An antibody Fv against a Rhizobium DUF6894 protein

A surface that mixes charged and nonpolar side chains poses a double problem: a binder must cover the oily patches while replacing the water it strips from nearby charges. The site on this DUF6894 domain-containing protein from Rhizobium is such a surface, spread over strands, a loop and a helix. All structures and binding outcomes here are computed predictions, and none comes from an assay.

Target sequence: MARFFFHIRRNGVLEMDTEGVEFSNHEAAHADAVRFVRELLAERIMSDGTIDEECVQVASETGDLLSEVECGSLVRLTCASYRT

Starting antibody: VH: QVQLPESGPRLVKPSETLSLTCSVSGESVGSRRYVYTWIRQHPGKGLEWIGNIQGSGSAVYSPSLKTRLTISIDTSKNQFYLRLNSATAADTAVYYCARRDRSLIGRYILSSGMDVWGQGTTVTVSS VL: DIVMTQSPLSLPVTPGEPASISCRSSQSVVDPYGYSYLDWYLQKPGQSPQLLIYLASRRDSGVPDRFSGSGSGTYFTLKISRVEAEDVGVYYCMQKLQRPRTFGQGTKVEIK

The two are predicted to dock like this:
């Protein structure tokens, strides 16, 4: 088990996760980051319907950036023509 | 409304296990949105952070208590728990559960404050 | 552990006058990106603590604008522009940058 940190970068600003979450390995932590980004997208849709450039950064306890999940990479638009 | 009542025995004998329950209503403890916390307040010493837990079961402990401490969560009962083994008189305190909301609706920060607290429960450790 | 030291420990006030409480940390509670991981809590007599300010300067929902927080690094201030009788209680700062999370010893605000 190792502790991984899920920082959020939005609009050029990084908000640090000071708690972290334990996972067996980085692959498990990354899978959870994907789920977390989906939750972020759902909240943005429920609020003002805009999707900012947001990503979740998966970092080790020593602060090494291990991977990143961008919100835009998880969206497929099939019927949404305009977002104004 | 979110409520976090604490419950458990008010008197604990030395060397026994102090066990408390925080019952959460108005939200799901299993959500990635929330971080749940145990805080205690010693007579005359102010507030002490005990530890946090998230819906995944991932917990963080105060180093001074870690060897005796377990924080756990039961999402089916919507509760989280404190167990402190080998109780001593130094563990006499008012125990609070508290919740931090990591919600991004109208907030863009993971490090919000503890905005909901239980009413507190007094635990006395004595013979 | 980061030690949080509050000053003063006791603060008698007259309603309508300003009040100021300081909180000093033994090491920086600011991350490399400039966020100050410091909260302020008020414990009114006979009540649980309540959040006033998070991240040094951000008021929690429903907290009156007479409360303000400022500071950076190792020195932080909570100000009440006009103290009201309902503001009595013990004020605590807390750092949440490092584990363990640590509180100041508290400042008791009471009416003269």
């Amino acid at each position: 088990m190792a502790r991984f940190f899920f920082h959020i970068r939005r609009n050029g600003v990084l908000e640090m996760d000071t708690e972290g979450v334990e996972f067996s390995n980085h692959e498990a932590a990354h899978a959870d980051a994907v789920r977390f980004v989906r939750e972020l997208l759902a909240e943005r849709i429920m609020s003002d319907g805009t999707i900012d450039e947001e990503c979740v950064q998966v970092a080790s306890e020593t602060g090494d950036l291990l991977s990143e999940v961008e919100c835009g990479s998880l969206v497929r638009l099939t019927c949404a023509s305009y977002r104004t | 409304q979110v409520q976090l009542p604490e419950s458990g025995p008010r008197l604990v004998k030395p060397s026994e296990t102090l066990s408390l329950t925080c019952s959460v209503s108005g939200e799901s403890v299993g959500s990635r949105r929330y971080v749940y916390t145990w805080i205690r307040q010693h007579p005359g010493k102010g507030l002490e952070w005990i530890g946090n837990i998230q819906g995944s079961g991932s917990a963080v402990y105060s180093p001074s208590l870690k060897t005796r401490l377990t924080i756990s969560i039961d999402t089916s009962k919507n509760q989280f728990y404190l167990r402190l083994n080998s109780a001593t008189a130094a563990d006499t305190a008012v125990y609070y559960c508290a919740r931090r909301d990591r919600s991004l609706i109208g907030r863009y920060i993971l490090s919000s404050g503890m905005d909901v607290w239980g009413q507190g429960t007094t635990v006395t450790v004595s013979s | 552990d980061i030690v949080m030291t509050q000053s003063p420990l006791s603060l008698p006030v007259t309603p309508g006058e300003p009040a100021s409480i300081s909180c000093r940390s033994s090491q920086s509670v600011v991350d490399p990106y400039g966020y100050s991981y410091l909260d302020w809590y008020l414990q009114k007599p006979g009540q649980s603590p309540q959040l006033l300010i998070y991240l040094a300067s951000r008021r929690d929902s429903g907290v009156p604008d007479r409360f303000s927080g400022s500071g950076s690094g190792t020195y932080f201030t909570l100000k009440i522009s006009r103290v009201e009788a309902e503001d009595v209680g013990v004020y605590y700062c807390m750092q949440k940058l490092q584990r363990p999370r640590t509180f100041g010893q508290g400042t008791k605000v009471e009416i003269k």

HC and LC mark the antibody's heavy and light chains, and residues without either label belong to the target. Numbering is sequential along each chain and follows no antibody scheme. Each step mutates the current lead, initially the starting antibody, and its mutations are kept only if the variant ranks better.

1. HC glycine 106, which has no steady target contact, is changed to valine in CDR-H3. The variant ranks worse and has no reliable binding pose. Valine restricts a backbone more than glycine does, which may matter in this version of the loop, but the contacts offer no explanation.

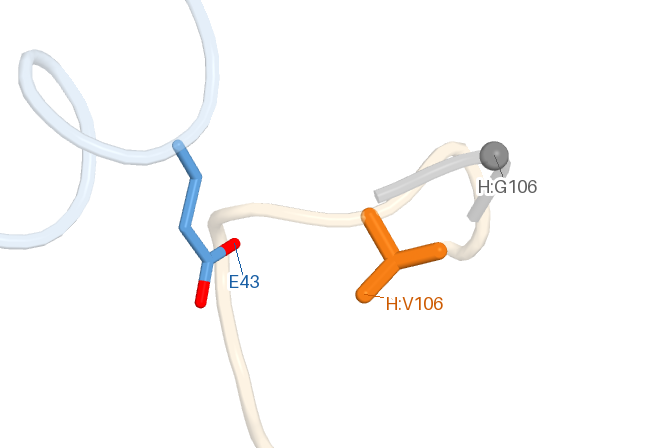
HC glycine 106 to valine near Glu43, with the variant laid onto the earlier pose, the old side chain gray, the new one orange and target residues blue. In every panel, a dashed line is a polar contact in that particular model; the discussion ignores those that don't recur across predictions.

2. HC serine 103 to asparagine is paired with LC lysine 96 to tyrosine. The serine only grazes Glu43, while the lysine's backbone hydrogen-bonds to Thr18. Predicted binding is reduced. No dependable complex emerges, so the cost cannot be assigned to either mutation.

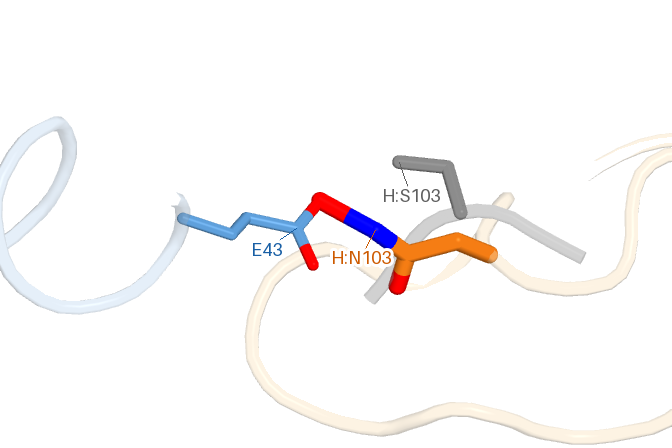
HC serine 103 to asparagine, with target Glu43.

3. HC leucine 110 to phenylalanine alters a residue that rests against Ile8, Glu15 and Asp17 and hydrogen-bonds to Glu15 through its backbone. The result is a poorer predicted binder, with an uncertain pose. A broad, rigid ring may not fit the space that leucine occupies.

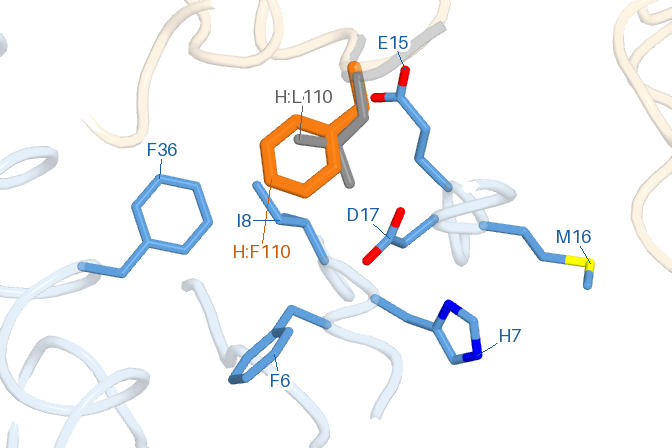
HC leucine 110 to phenylalanine, with target residues including Ile8, Glu15 and Asp17.

4. HC serine 58, which lies against Val21 and hydrogen-bonds to the backbone of Glu22, is changed to isoleucine. The variant comes out behind in the prediction and cannot be placed with confidence. Isoleucine has no hydroxyl, and any added packing probably fails to repay the lost hydrogen bond.

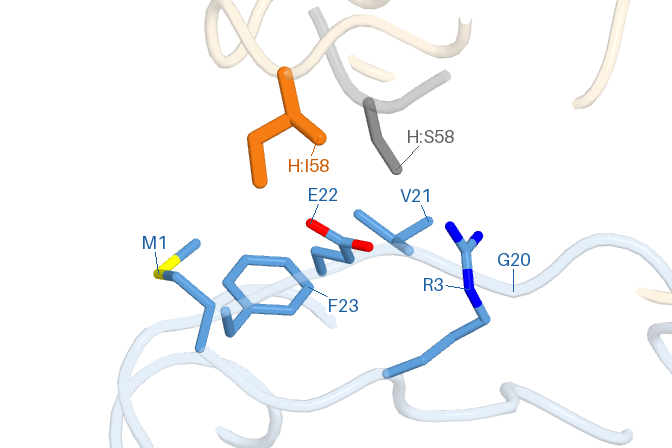
HC serine 58 to isoleucine, with target residues including Val21, Glu22 and Phe23.

5. HC serine 58 to threonine and HC leucine 110 to valine revisit the contacts with Val21 and Glu22 and with Ile8, Glu15 and Asp17, respectively. The pair is predicted to weaken binding, and no trustworthy pose results. Threonine keeps a hydroxyl and valine stays nonpolar, so the trouble may be shape at either position.

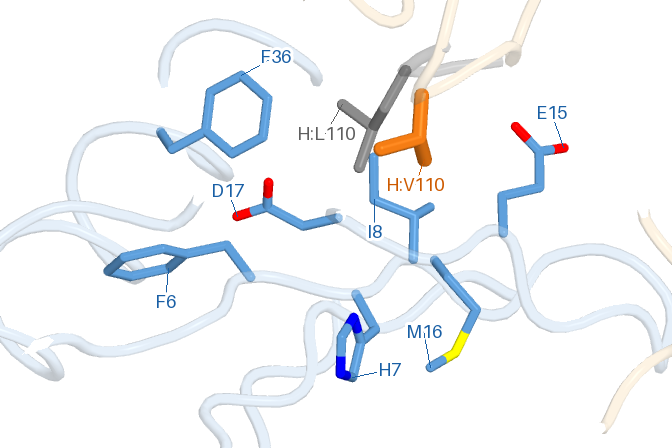
HC leucine 110 to valine, with target residues including Ile8, Glu15 and Asp17.

6. HC arginine 32 to lysine accompanies HC isoleucine 109 to lysine. The arginine forms salt bridges with Asp32 and Glu39 and lies against Arg35, and the isoleucine touches Glu15. This variant ranks worse, with its placement unresolved. Lysine may not reproduce the spread of arginine's hydrogen bonds, although losing the isoleucine could equally be responsible.

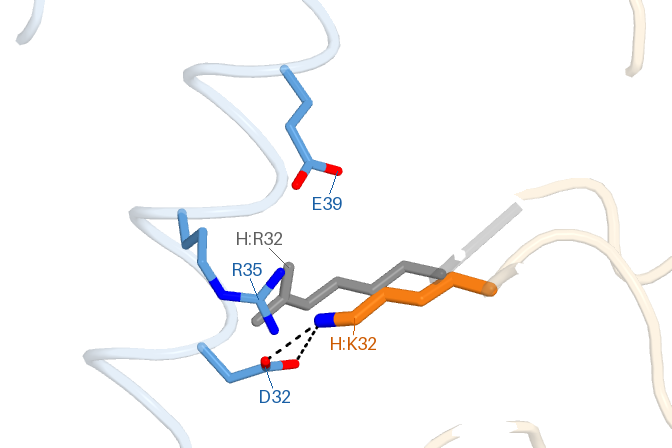
HC arginine 32 to lysine, with target Asp32, Arg35 and Glu39.

7. HC serine 111 to tyrosine comes with LC tyrosine 33 to proline. The serine's backbone hydrogen-bonds to Glu15, and the LC tyrosine covers Leu14 and Met16. Predicted binding is reduced, and no clear pose is found. Removing the aromatic cover and crowding CDR-H3 are both plausible causes.

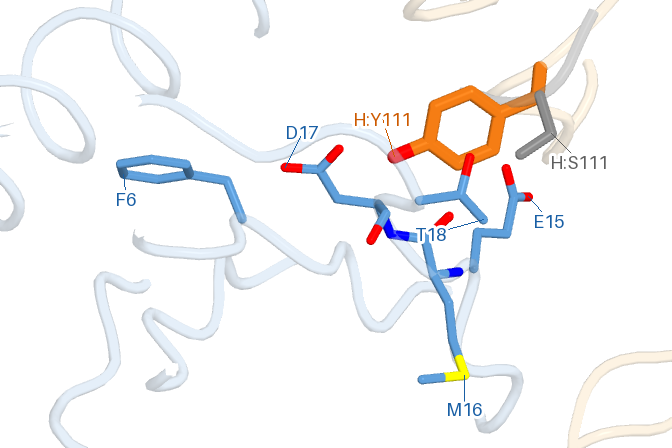
HC serine 111 to tyrosine, with target residues including Glu15, Met16 and Asp17.

8. HC arginine 33 to leucine is combined with HC serine 103 to histidine. The arginine has no lasting contact, and the serine just brushes Glu43. The variant comes out ahead in the prediction and becomes the current lead. HC Leu33 settles against Phe36, Glu39 and Leu40, while HC His103 finds no steady partner. Elsewhere, HC Ser31 gains a hydrogen bond to Glu39 and LC Pro32 meets Met16, although the backbone of HC Ala59 releases Arg3. Covering the helix's nonpolar face is the likely benefit, but neither mutation is tested alone.

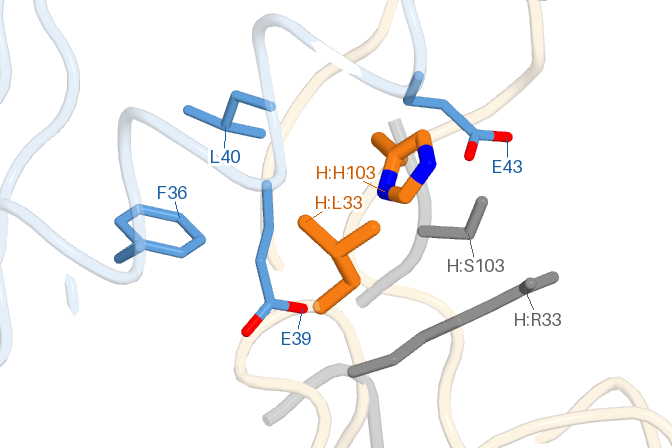
HC serine 103 to histidine and HC arginine 33 to leucine, with target Phe36, Glu39, Leu40 and Glu43.

9. HC asparagine 52 to arginine joins HC glycine 106 to lysine. The asparagine hydrogen-bonds to Glu19, and the glycine now skims Arg10. The variant is a poorer predicted binder than the current lead. HC Arg52 forms a salt bridge with Glu19 and bonds to the backbone of Gly20, but HC Gln54 loses its own bond there and HC Ser58 loses its packing against Val21. HC Lys106 engages nothing steadily. The new salt bridge may cost more in displaced contacts than it returns.

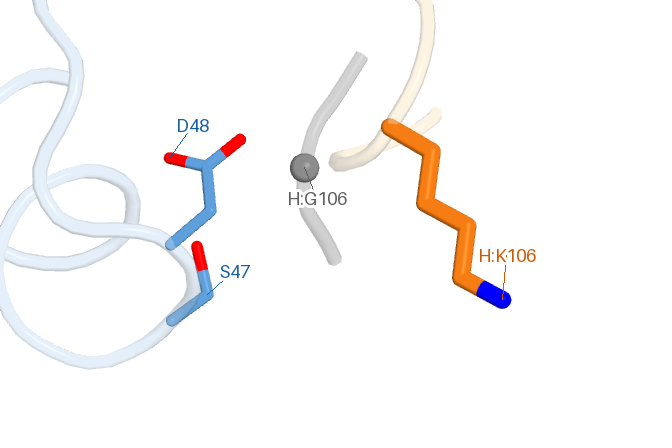
HC glycine 106 to lysine, with target Ser47 and Asp48.

10. HC leucine 33 to methionine is made with LC proline 32 to phenylalanine. The leucine sits on Phe36, Glu39 and Leu40, and the proline on Met16. The variant ranks far worse and yields no credible pose. Both replacements are nonpolar, which suggests that shape matters beyond hydrophobicity at one or both sites.

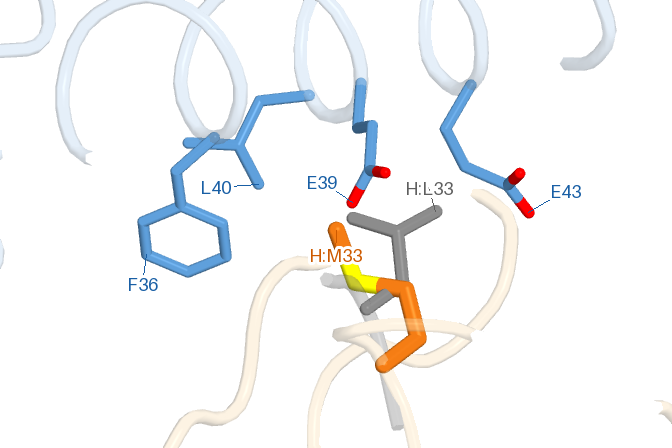
HC leucine 33 to methionine, with target Phe36, Glu39, Leu40 and Glu43.

11. HC arginine 32 to aspartate is paired with HC isoleucine 105 to alanine. The arginine now lies along Asp32, Arg35 and Phe36 and forms a salt bridge with Asp32, while the isoleucine has no regular contact. Predicted binding is greatly reduced, leaving the pose undefined. A carboxylate facing Asp32 probably turns attraction into repulsion, though the alanine may contribute.

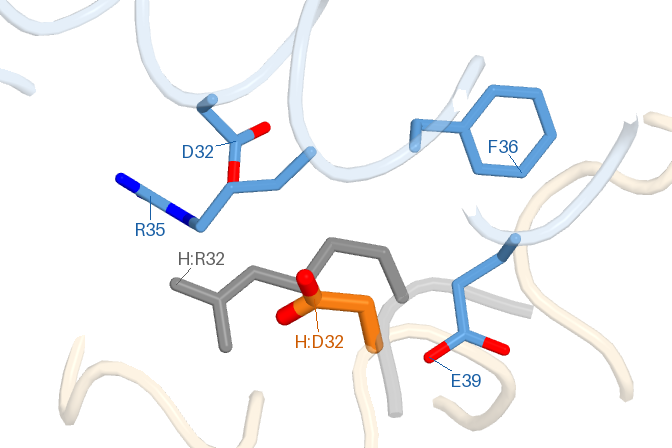
HC arginine 32 to aspartate, with target Asp32, Arg35, Phe36 and Glu39.

12. HC leucine 33 to glycine comes with LC arginine 101 to asparagine. The leucine covers the helix around Phe36 and Leu40, and the arginine makes a salt bridge with Glu19. The variant comes out far behind in the prediction, with no reliable placement. Loss of the nonpolar packing, the charge pair or both could account for this.

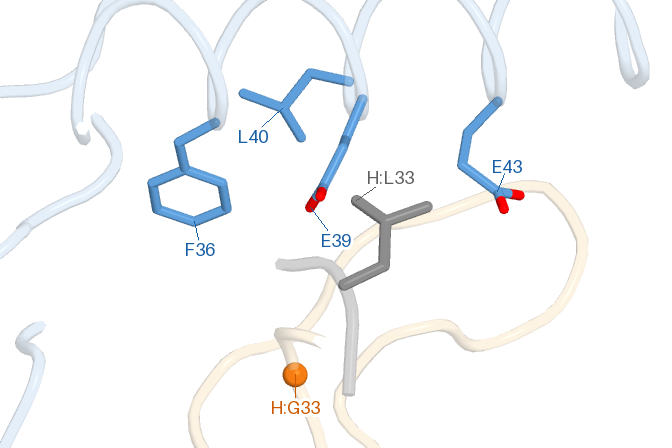
HC leucine 33 to glycine, with target Phe36, Glu39, Leu40 and Glu43.

13. HC glycine 106 to valine returns, this time with HC tyrosine 108 to proline. The glycine lightly touches Arg10, and the tyrosine leans on Leu40 and Arg44. Predicted binding is improved, and both mutations enter the current lead. HC Val106 contacts Ile8 and hydrogen-bonds through its backbone to Glu15 and Arg44, while HC Pro108 has no steady contact. HC His103 and the backbone of HC Ile105 engage Glu15, and HC Arg107 leaves the like-charged Arg10, also giving up a salt bridge with Asp52. The loop appears to be reseated. Since valine alone ranks worse in step 1, its value probably depends on the proline, the step 8 mutations or both.

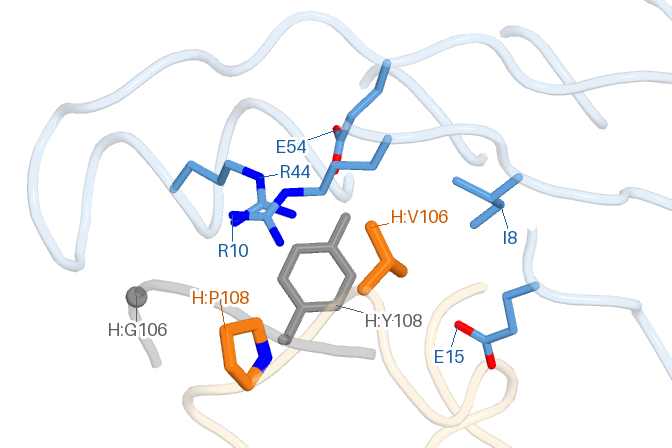
HC glycine 106 to valine and HC tyrosine 108 to proline, with the old binder laid onto the new pose near target Ile8, Arg10, Glu15 and Arg44.

14. HC histidine 103 to serine accompanies HC valine 106 to leucine. The histidine now sits among Ile8, Glu15, Asp17 and Phe36 and hydrogen-bonds to the backbone of Phe6, and the valine contacts Ile8, Glu15 and Arg44. The pair ranks worse. HC Ser103 bonds to Glu43 instead, and HC Leu106 has no stable partner. The backbones of HC Leu104 and HC Ile105 release Glu15, while HC Leu110 returns to Ile8 and Glu15. The loop seems to slip back toward its starting arrangement.

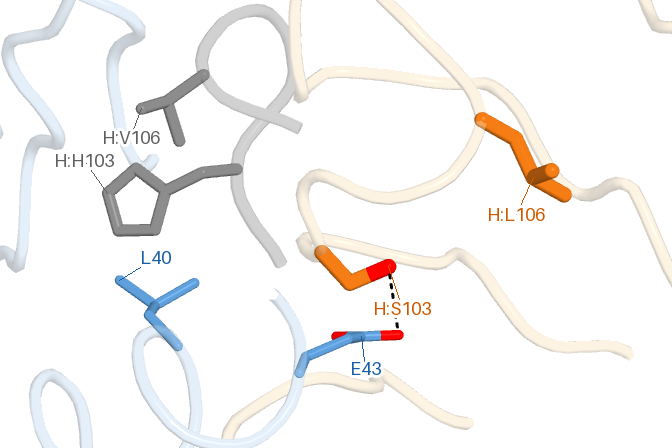
HC histidine 103 to serine and HC valine 106 to leucine, with the old binder laid onto the new pose near target Leu40 and Glu43.

15. HC serine 31 to arginine is combined with HC leucine 33 to arginine. The serine hydrogen-bonds to Glu39, and the leucine touches Phe36, Glu39, Leu40 and Glu43. These mutations are predicted to weaken binding. HC Arg31 forms salt bridges with Glu39 and Glu43, and HC Arg33 pairs with Glu43, but the pose shifts and HC Arg32 loses its packing against Asp32 and Arg35. Charge pairs must compete with water, and here they probably do not repay the lost nonpolar contact.

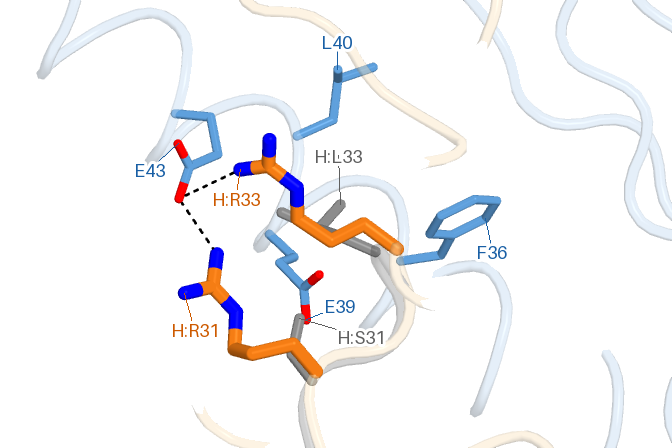
HC leucine 33 to arginine and HC serine 31 to arginine, with target Phe36, Glu39, Leu40 and Glu43.

16. HC leucine 104, whose backbone hydrogen-bonds to Glu15, is changed to tryptophan. The variant is a better predicted binder and becomes the current lead. HC Trp104 keeps the backbone bond and also lies against Glu15, while HC Ile105 gains contact with Ile8. The broad indole probably adds packing without disturbing the loop's hold.

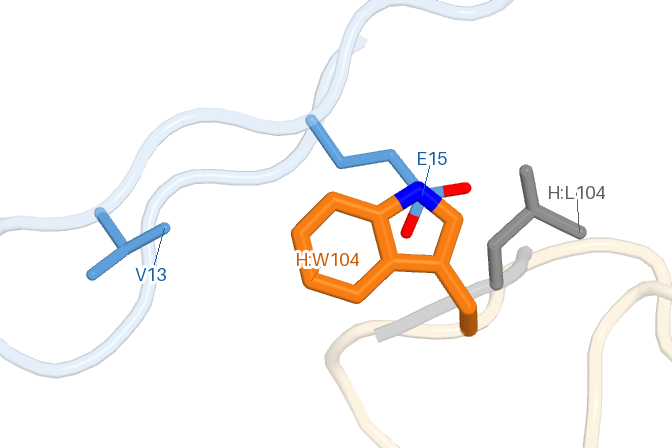
HC leucine 104 to tryptophan, with target Val13 and Glu15.

The best design is the product of step 16, carrying HC Leu33, HC His103, HC Trp104, HC Val106 and HC Pro108 with an unchanged LC. It ranks far better than the starting antibody, and its interface is predicted with moderate confidence.

Final antibody: VH: QVQLPESGPRLVKPSETLSLTCSVSGESVGSRLYVYTWIRQHPGKGLEWIGNIQGSGSAVYSPSLKTRLTISIDTSKNQFYLRLNSATAADTAVYYCARRDRHWIVRPILSSGMDVWGQGTTVTVSS VL: DIVMTQSPLSLPVTPGEPASISCRSSQSVVDPYGYSYLDWYLQKPGQSPQLLIYLASRRDSGVPDRFSGSGSGTYFTLKISRVEAEDVGVYYCMQKLQRPRTFGQGTKVEIK

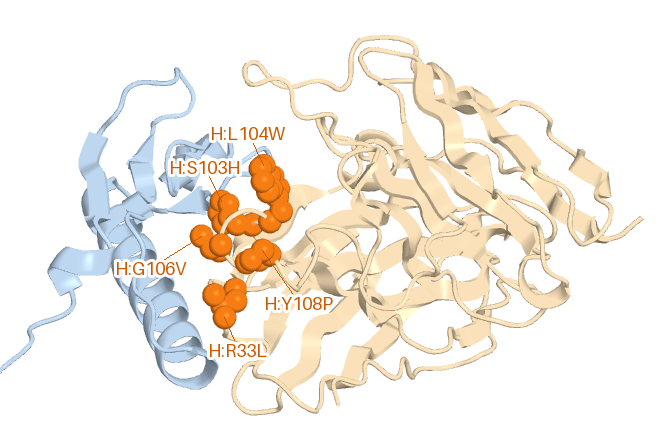
The final complex, with the target pale blue, the binder pale orange and the side chains that differ from the start as orange spheres.

At the target's helix, the predictions favor leucine at HC 33 over Phe36 and Leu40, beside an arginine at HC 32 that pairs with Asp32 and a small hydrogen-bond donor at HC 31 for Glu39. Along the strands, they favor a CDR-H3 that offers its backbone to Glu15, with histidine at HC 103, tryptophan at HC 104 and branched nonpolar side chains at HC 105 and HC 106 around Ile8. Proline at HC 108 may support that arrangement. Of the retained mutations, only the tryptophan shows its benefit in isolation.

Around the target's loop, the favored designs keep their original chemistry. HC Asn52, HC Arg100 and LC Arg101 surround Glu19, the hydroxyl of HC Ser58 meets the backbone of Glu22, and LC Pro32 and LC Tyr33 cover Met16. The predictions disfavor replacing that hydroxyl with a bulky nonpolar group. With the caution due to paired mutations, they also argue against an acid at HC 32, against methionine, glycine or arginine at HC 33, and against adding positive charges that gain salt bridges at the expense of existing packing and hydrogen bonds.